# Fitting a nanobody to a bacterial thioredoxin

How does a binder grip a surface built largely from loops, where an exposed tryptophan, a cysteine pair, charged side chains and open backbone lie close together? The target posing this problem is a bacterial thiol reductase thioredoxin. All structures and outcomes here are computed predictions, untested by experiment.

Target sequence: MNRGILYFSAPWCGPCKVMSPLIEQMEKQGKIKVKKINVDYDAQMPQKYSVKSVPTLILTDLDGNEISRKIGNLSEQQIQDFYNG

Starting nanobody: QVQLVESGGGSVQAGGSLRLSCAASGVTGSISKMGWFRQAPGKQREFVAAIIISSGETYYADSVKGRFTITRDNAKNTMYLQMDSLKPEDTAVYYCNAWVDASANYYEAYWGQGTQVTVSS

Numbering runs sequentially along each chain and follows no antibody scheme. Every change is in the binder, and each variant is made from and compared with the current lead, initially the starting nanobody.

## 1. K33->R

In CDR1, K33 packs against the target's W12 and D40, forming a salt bridge with the latter. Predicted binding is stronger with arginine, and this variant becomes the current lead. R33 keeps the bridge and the W12 contact; its flat guanidinium group may suit both a carboxylate and an aromatic ring.

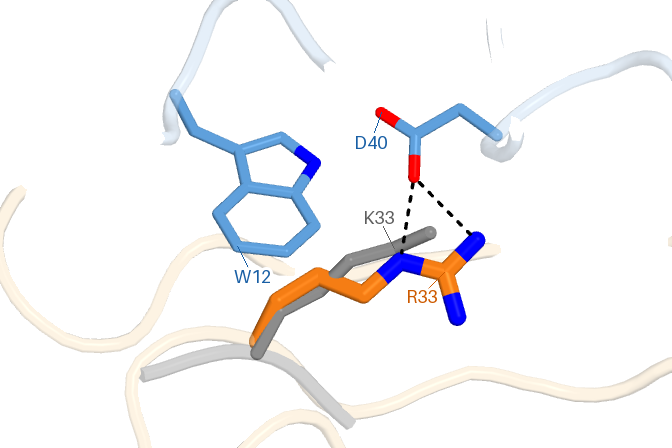
K33->R beside the target's W12 and D40, with the old side chain gray, the new one orange and target residues blue. These views use one predicted model apiece and draw its polar contacts as dashes; the text counts only contacts that most of the models share.

## 2. I52->M + Y107->L

I52 in CDR2 touches the target's W12, while Y107 in CDR3 touches W12 and P15 and hydrogen-bonds to V54, backbone to backbone. The pair outperforms in silico and is carried forward. Those contacts persist, although the binder's S32 leaves W12. Flexible nonpolar side chains may fit more easily, but neither change can be credited alone.

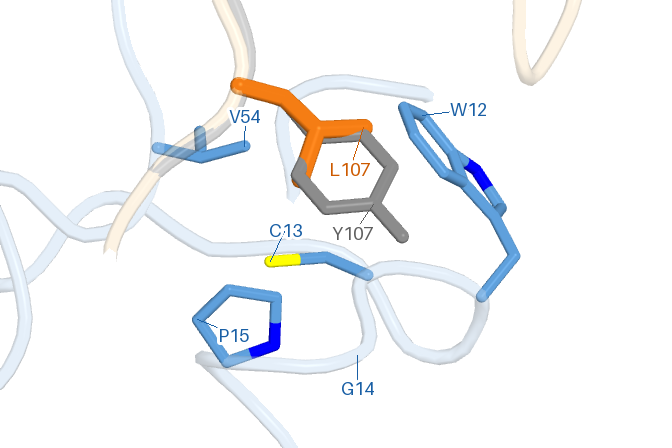
Y107->L with the target's W12, C13, P15 and V54.

## 3. G29->S

G29 in CDR1 makes no lasting target contact. Serine is predicted to be harmless but no help, so the current lead stands. It too stays clear of the target.

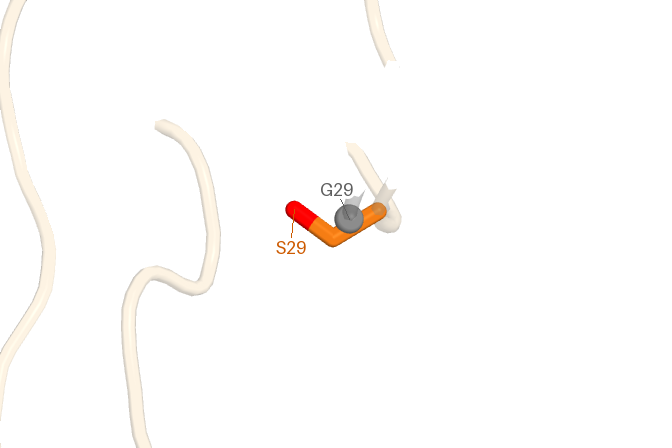
G29->S, with no target residue near enough to draw.

## 4. A104->P

A104 in CDR3 only grazes the target's P15. Predicted binding is essentially unchanged, and alanine stays. Proline makes the same glancing contact, suggesting that the loop tolerates its rigidity.

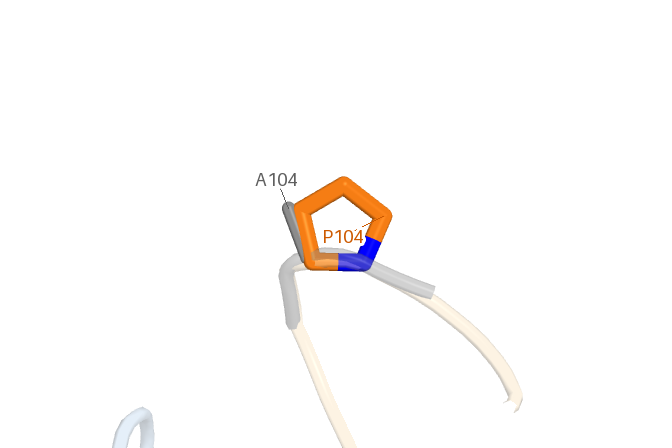
A104->P, with no target residue close enough to show.

## 5. N105->Y

In CDR3, N105 shares a backbone hydrogen bond with the target's N73. The variant underperforms in silico. Tyrosine preserves that bond, so the contacts leave the loss unexplained.

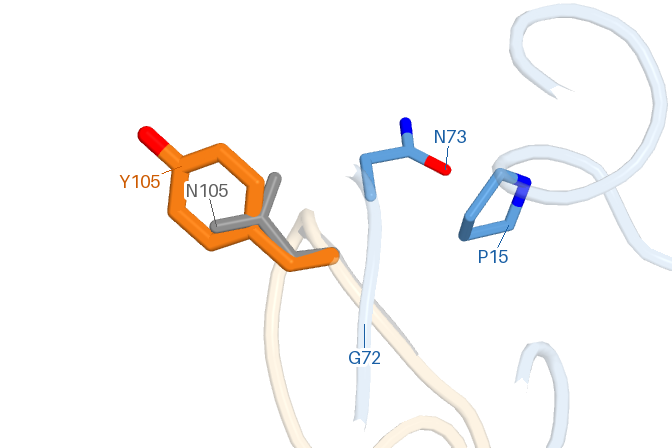
N105->Y near the target's P15, G72 and N73.

## 6. R33->M + L107->Y

R33 bridges to the target's D40 and touches W12; L107 contacts W12, P15 and the V54 backbone. This combination is predicted to bind far worse, with no reliable placement on the target. Earlier leads carried Y107, so the missing charge at 33 is the likelier cause.

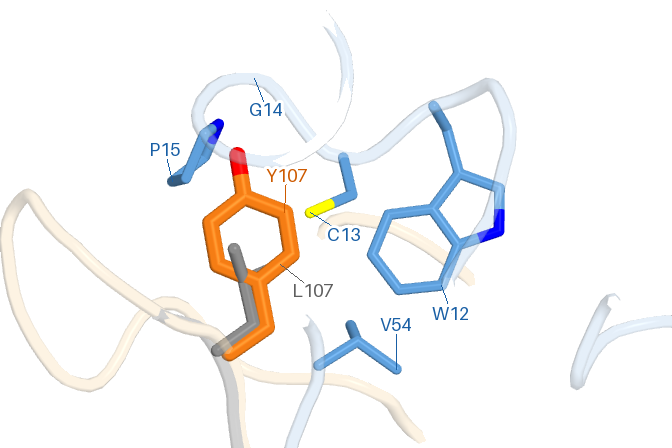
L107->Y with the target's W12, C13, P15 and V54.

## 7. R33->F + L107->I

The same residues, flanking the target's W12, now become aromatic and beta-branched, respectively. Predicted binding is much weaker. I107 keeps leucine's contacts and adds the target's C13, while the binder's Y106 loses the target's G72. F33 still touches W12 but cannot pair with D40, suggesting that packing does not replace the salt bridge.

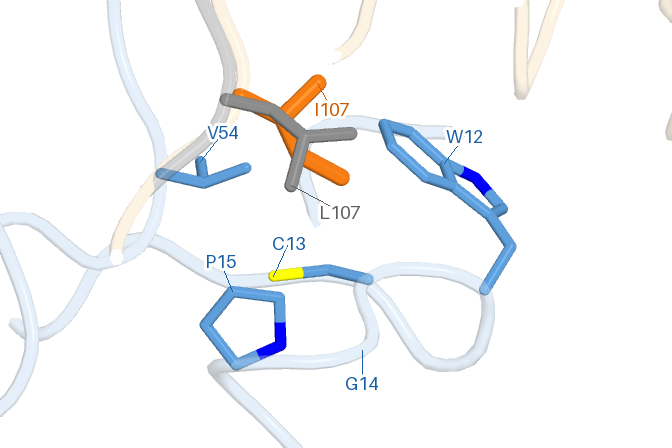
L107->I beside the target's W12, C13, P15 and V54.

## 8. R33->Y + N105->D + Y106->A

R33 engages the target's W12 and D40, N105 bonds to N73, and Y106 in CDR3 rests on I71 and G72. Together the changes are predicted to be very harmful. No dependable pose emerges; losing both a positive charge and an aromatic ring is a plausible cause.

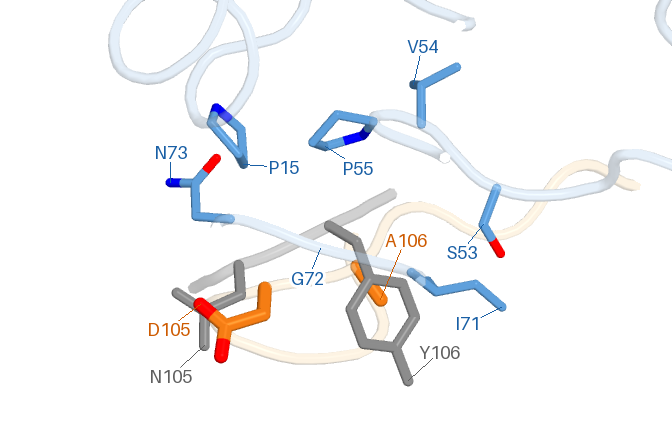
Y106->A and N105->D laid onto the earlier design's pose, near the target's I71, G72 and N73.

## 9. Y106->R + L107->F

Y106 covers the target's I71 and G72, and L107 meets W12, P15 and V54. The variant underperforms badly in silico. F107 adds the target's C13, but R106 retains only I71, and the binder's N105 loses its backbone bond to N73. The new side chains may shift CDR3 out of alignment.

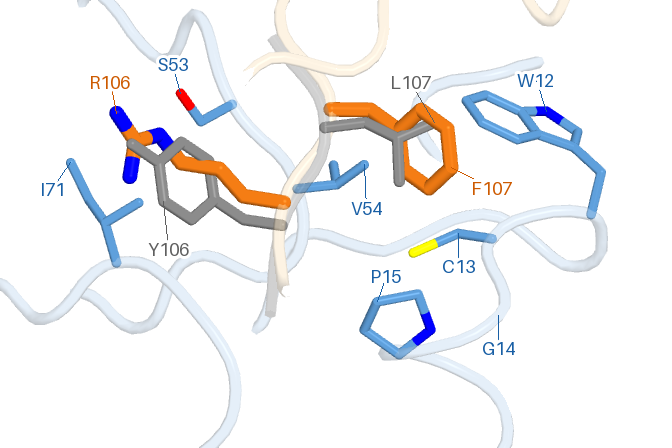
L107->F and Y106->R among the target's W12, P15, V54 and I71.

## 10. N105->R + Y106->F + L107->V

This CDR3 stretch runs across the target's N73, G72, I71, V54, P15 and W12. Predicted binding is about the same, leaving the current lead in place. R105 adds hydrogen bonds to the target's I71 and N73 backbone, F106 trades G72 for S53, and V107 trades P15 for C13. The original backbone bonds survive, and gains may offset losses.

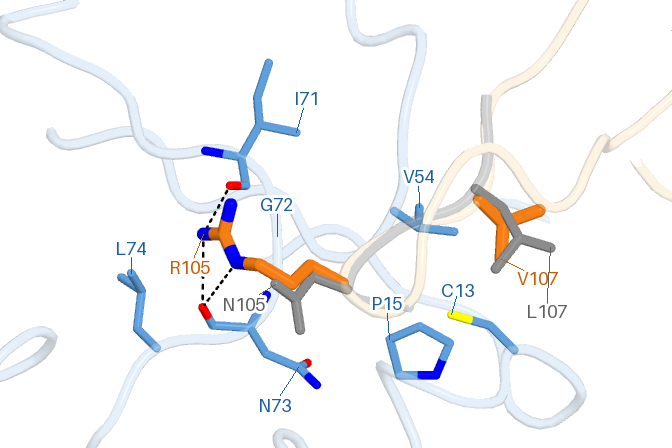
L107->V and N105->R with the target's C13, V54, I71 and N73.

## 11. A104->R + L107->D

A104 brushes the target's P15, while L107 packs against P15 and W12. The pair is predicted to bind much worse. R104 remains peripheral; D107 keeps W12 and the V54 backbone bond but loses P15. A carboxylate probably suits this nonpolar patch poorly, though its effect is not isolated.

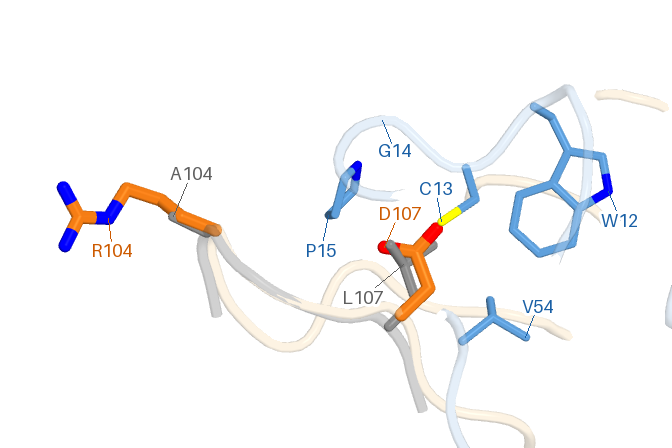
L107->D and A104->R near the target's W12, P15 and V54.

## 12. R33->K + A104->M + E108->R

R33 engages the target's W12 and D40, A104 skims P15, and E108 in CDR3 lightly touches K52 and S53. Predicted binding is far weaker. The contacts barely change, and K33 still forms the salt bridge. Reversing the first improvement may contribute, as may placing a positive charge near the target's K52.

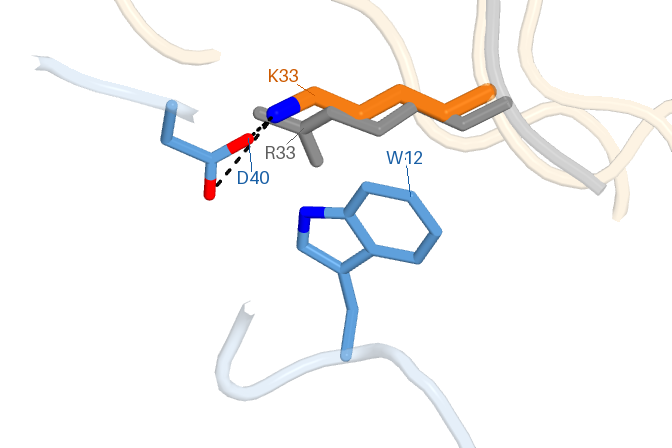
R33->K beside the target's W12 and D40.

## 13. Y106->W

Y106 lies against the target's I71 and G72. Enlarging its ring is predicted to be harmful. Tryptophan touches the same residues, so its extra bulk may simply fit less well.

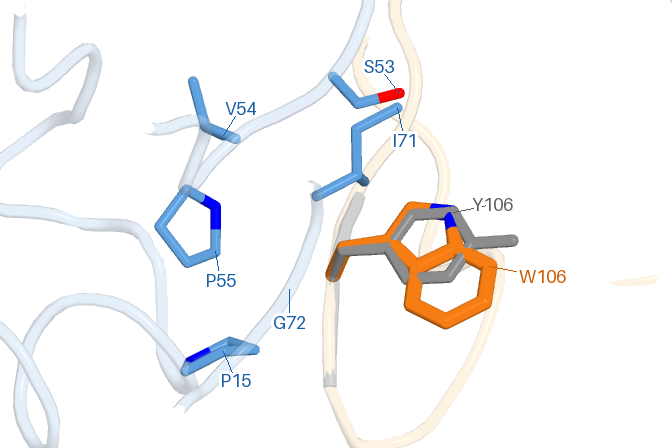
Y106->W with the target's S53, I71 and G72.

## 14. R33->S + N105->I + Y106->F

R33 contacts the target's W12 and D40, N105 bonds to N73, and Y106 covers I71 and G72. This variant underperforms severely in silico and has no trustworthy pose. F106 was tolerated in variant 10, which directs suspicion toward the lost salt bridge or I105.

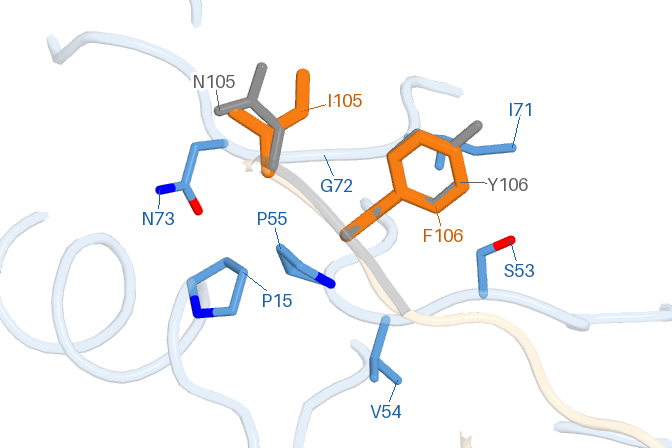
Y106->F and N105->I near the target's I71, G72 and N73.

## 15. E108->W

E108 sits at the fringe of the target's K52 and S53. With tryptophan, the design is predicted to bind worse. W108 does pack against both residues, but that may not repay losing a negative charge near the lysine.

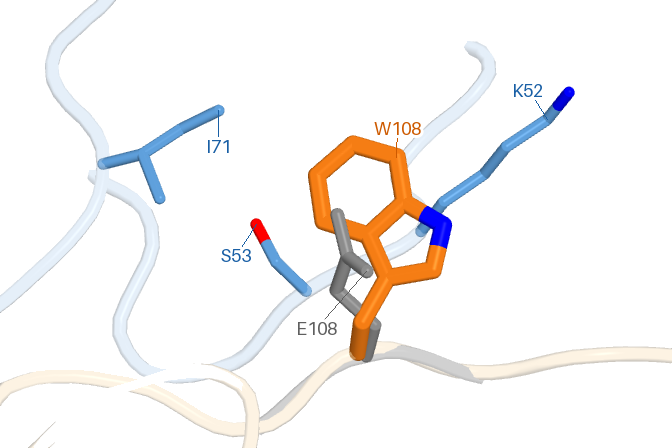
E108->W beside the target's K52, S53 and I71.

## 16. S32->K + D101->P + A104->P

S32 in CDR1 and D101 in CDR3 have no stable target contacts, and A104 grazes the target's P15. The combination outperforms in silico and becomes the current lead. K32 reaches the target's W12, the binder's L107 shifts from W12 to C13, and neither proline adds a contact. P104 alone made no difference, so lysine packing or loop stiffening by P101 may be responsible.

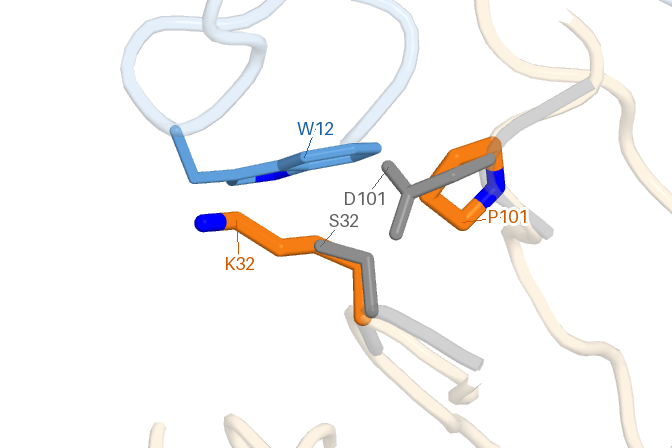
S32->K and D101->P with the target's W12.

## 17. R33->P + Y106->A

R33 holds the target's W12 and D40, and Y106 packs against I71 and G72. Predicted binding is much weaker. P33 touches W12 without a salt bridge, and A106 only skims its surroundings. Both losses probably contribute.

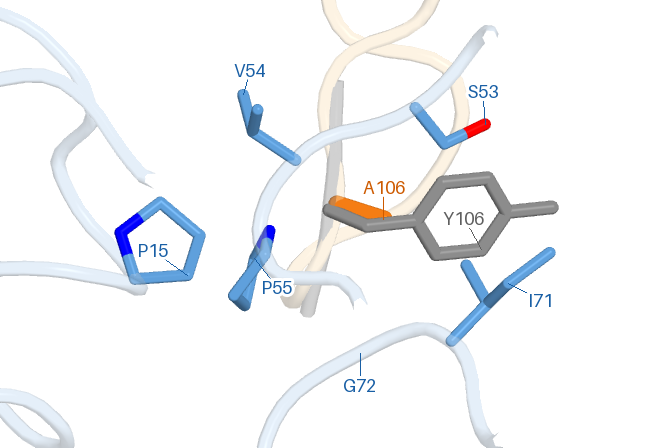
Y106->A near the target's V54, P55, I71 and G72.

## 18. N105->I + Y106->A + L107->F

N105 bonds to the target's N73, Y106 covers I71 and G72, and L107 contacts C13, P15 and V54. The variant is predicted to bind worse. I105 packs against the target's G72 and N73 but loses the backbone bond, and A106 makes only faint contact. F107 adds the target's W12, apparently without compensating.

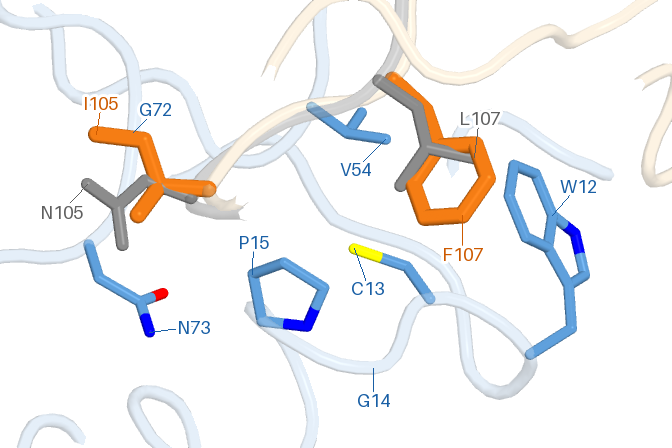
L107->F and N105->I with the target's W12, P15, G72 and N73.

## What this target wants

The best design is variant 16, carrying S32->K + K33->R + I52->M + D101->P + A104->P + Y107->L. It is predicted to bind far better than the start, with a confidently modelled interface.

Final sequence: QVQLVESGGGSVQAGGSLRLSCAASGVTGSIKRMGWFRQAPGKQREFVAAIMISSGETYYADSVKGRFTITRDNAKNTMYLQMDSLKPEDTAVYYCNAWVPASPNYLEAYWGQGTQVTVSS

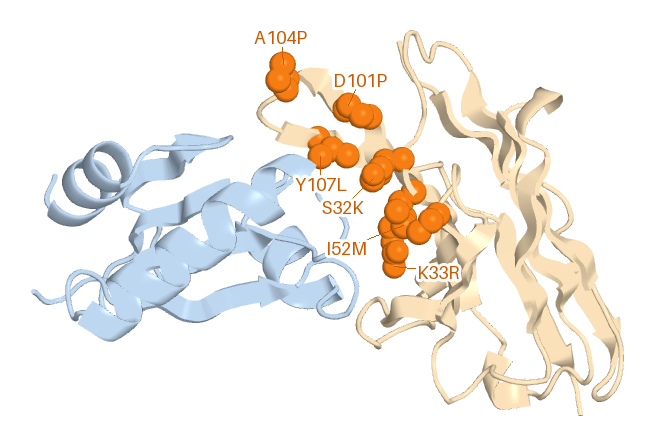
The final complex, with the target pale blue, the binder pale orange and side chains differing from the start as orange spheres.

The predictions favor surrounding the target's W12 with the binder's K32, R33, M52 and W99, with arginine at 33 also pairing with the target's D40. In CDR3, they favor a tyrosine-sized ring at 106 against the target's I71 and G72, and a moderate nonpolar side chain such as leucine at 107 against C13 and P15.

Backbone bonds join binder positions 105, 107 and 109 to the target's N73, V54 and K52, respectively. The binder's framework residues F37, Q44, R45 and F47 meet the target around Y41 to Q47. Like W99, these framework residues were never varied, so their preferences are unknown.

The predictions disfavor tyrosine at 105 and tryptophan at 106 or 108. Uncharged residues at 33, alanine at 106 and aspartate at 107 also look unfavorable, though they appear only in combinations. Extra contact alone does not ensure stronger predicted binding.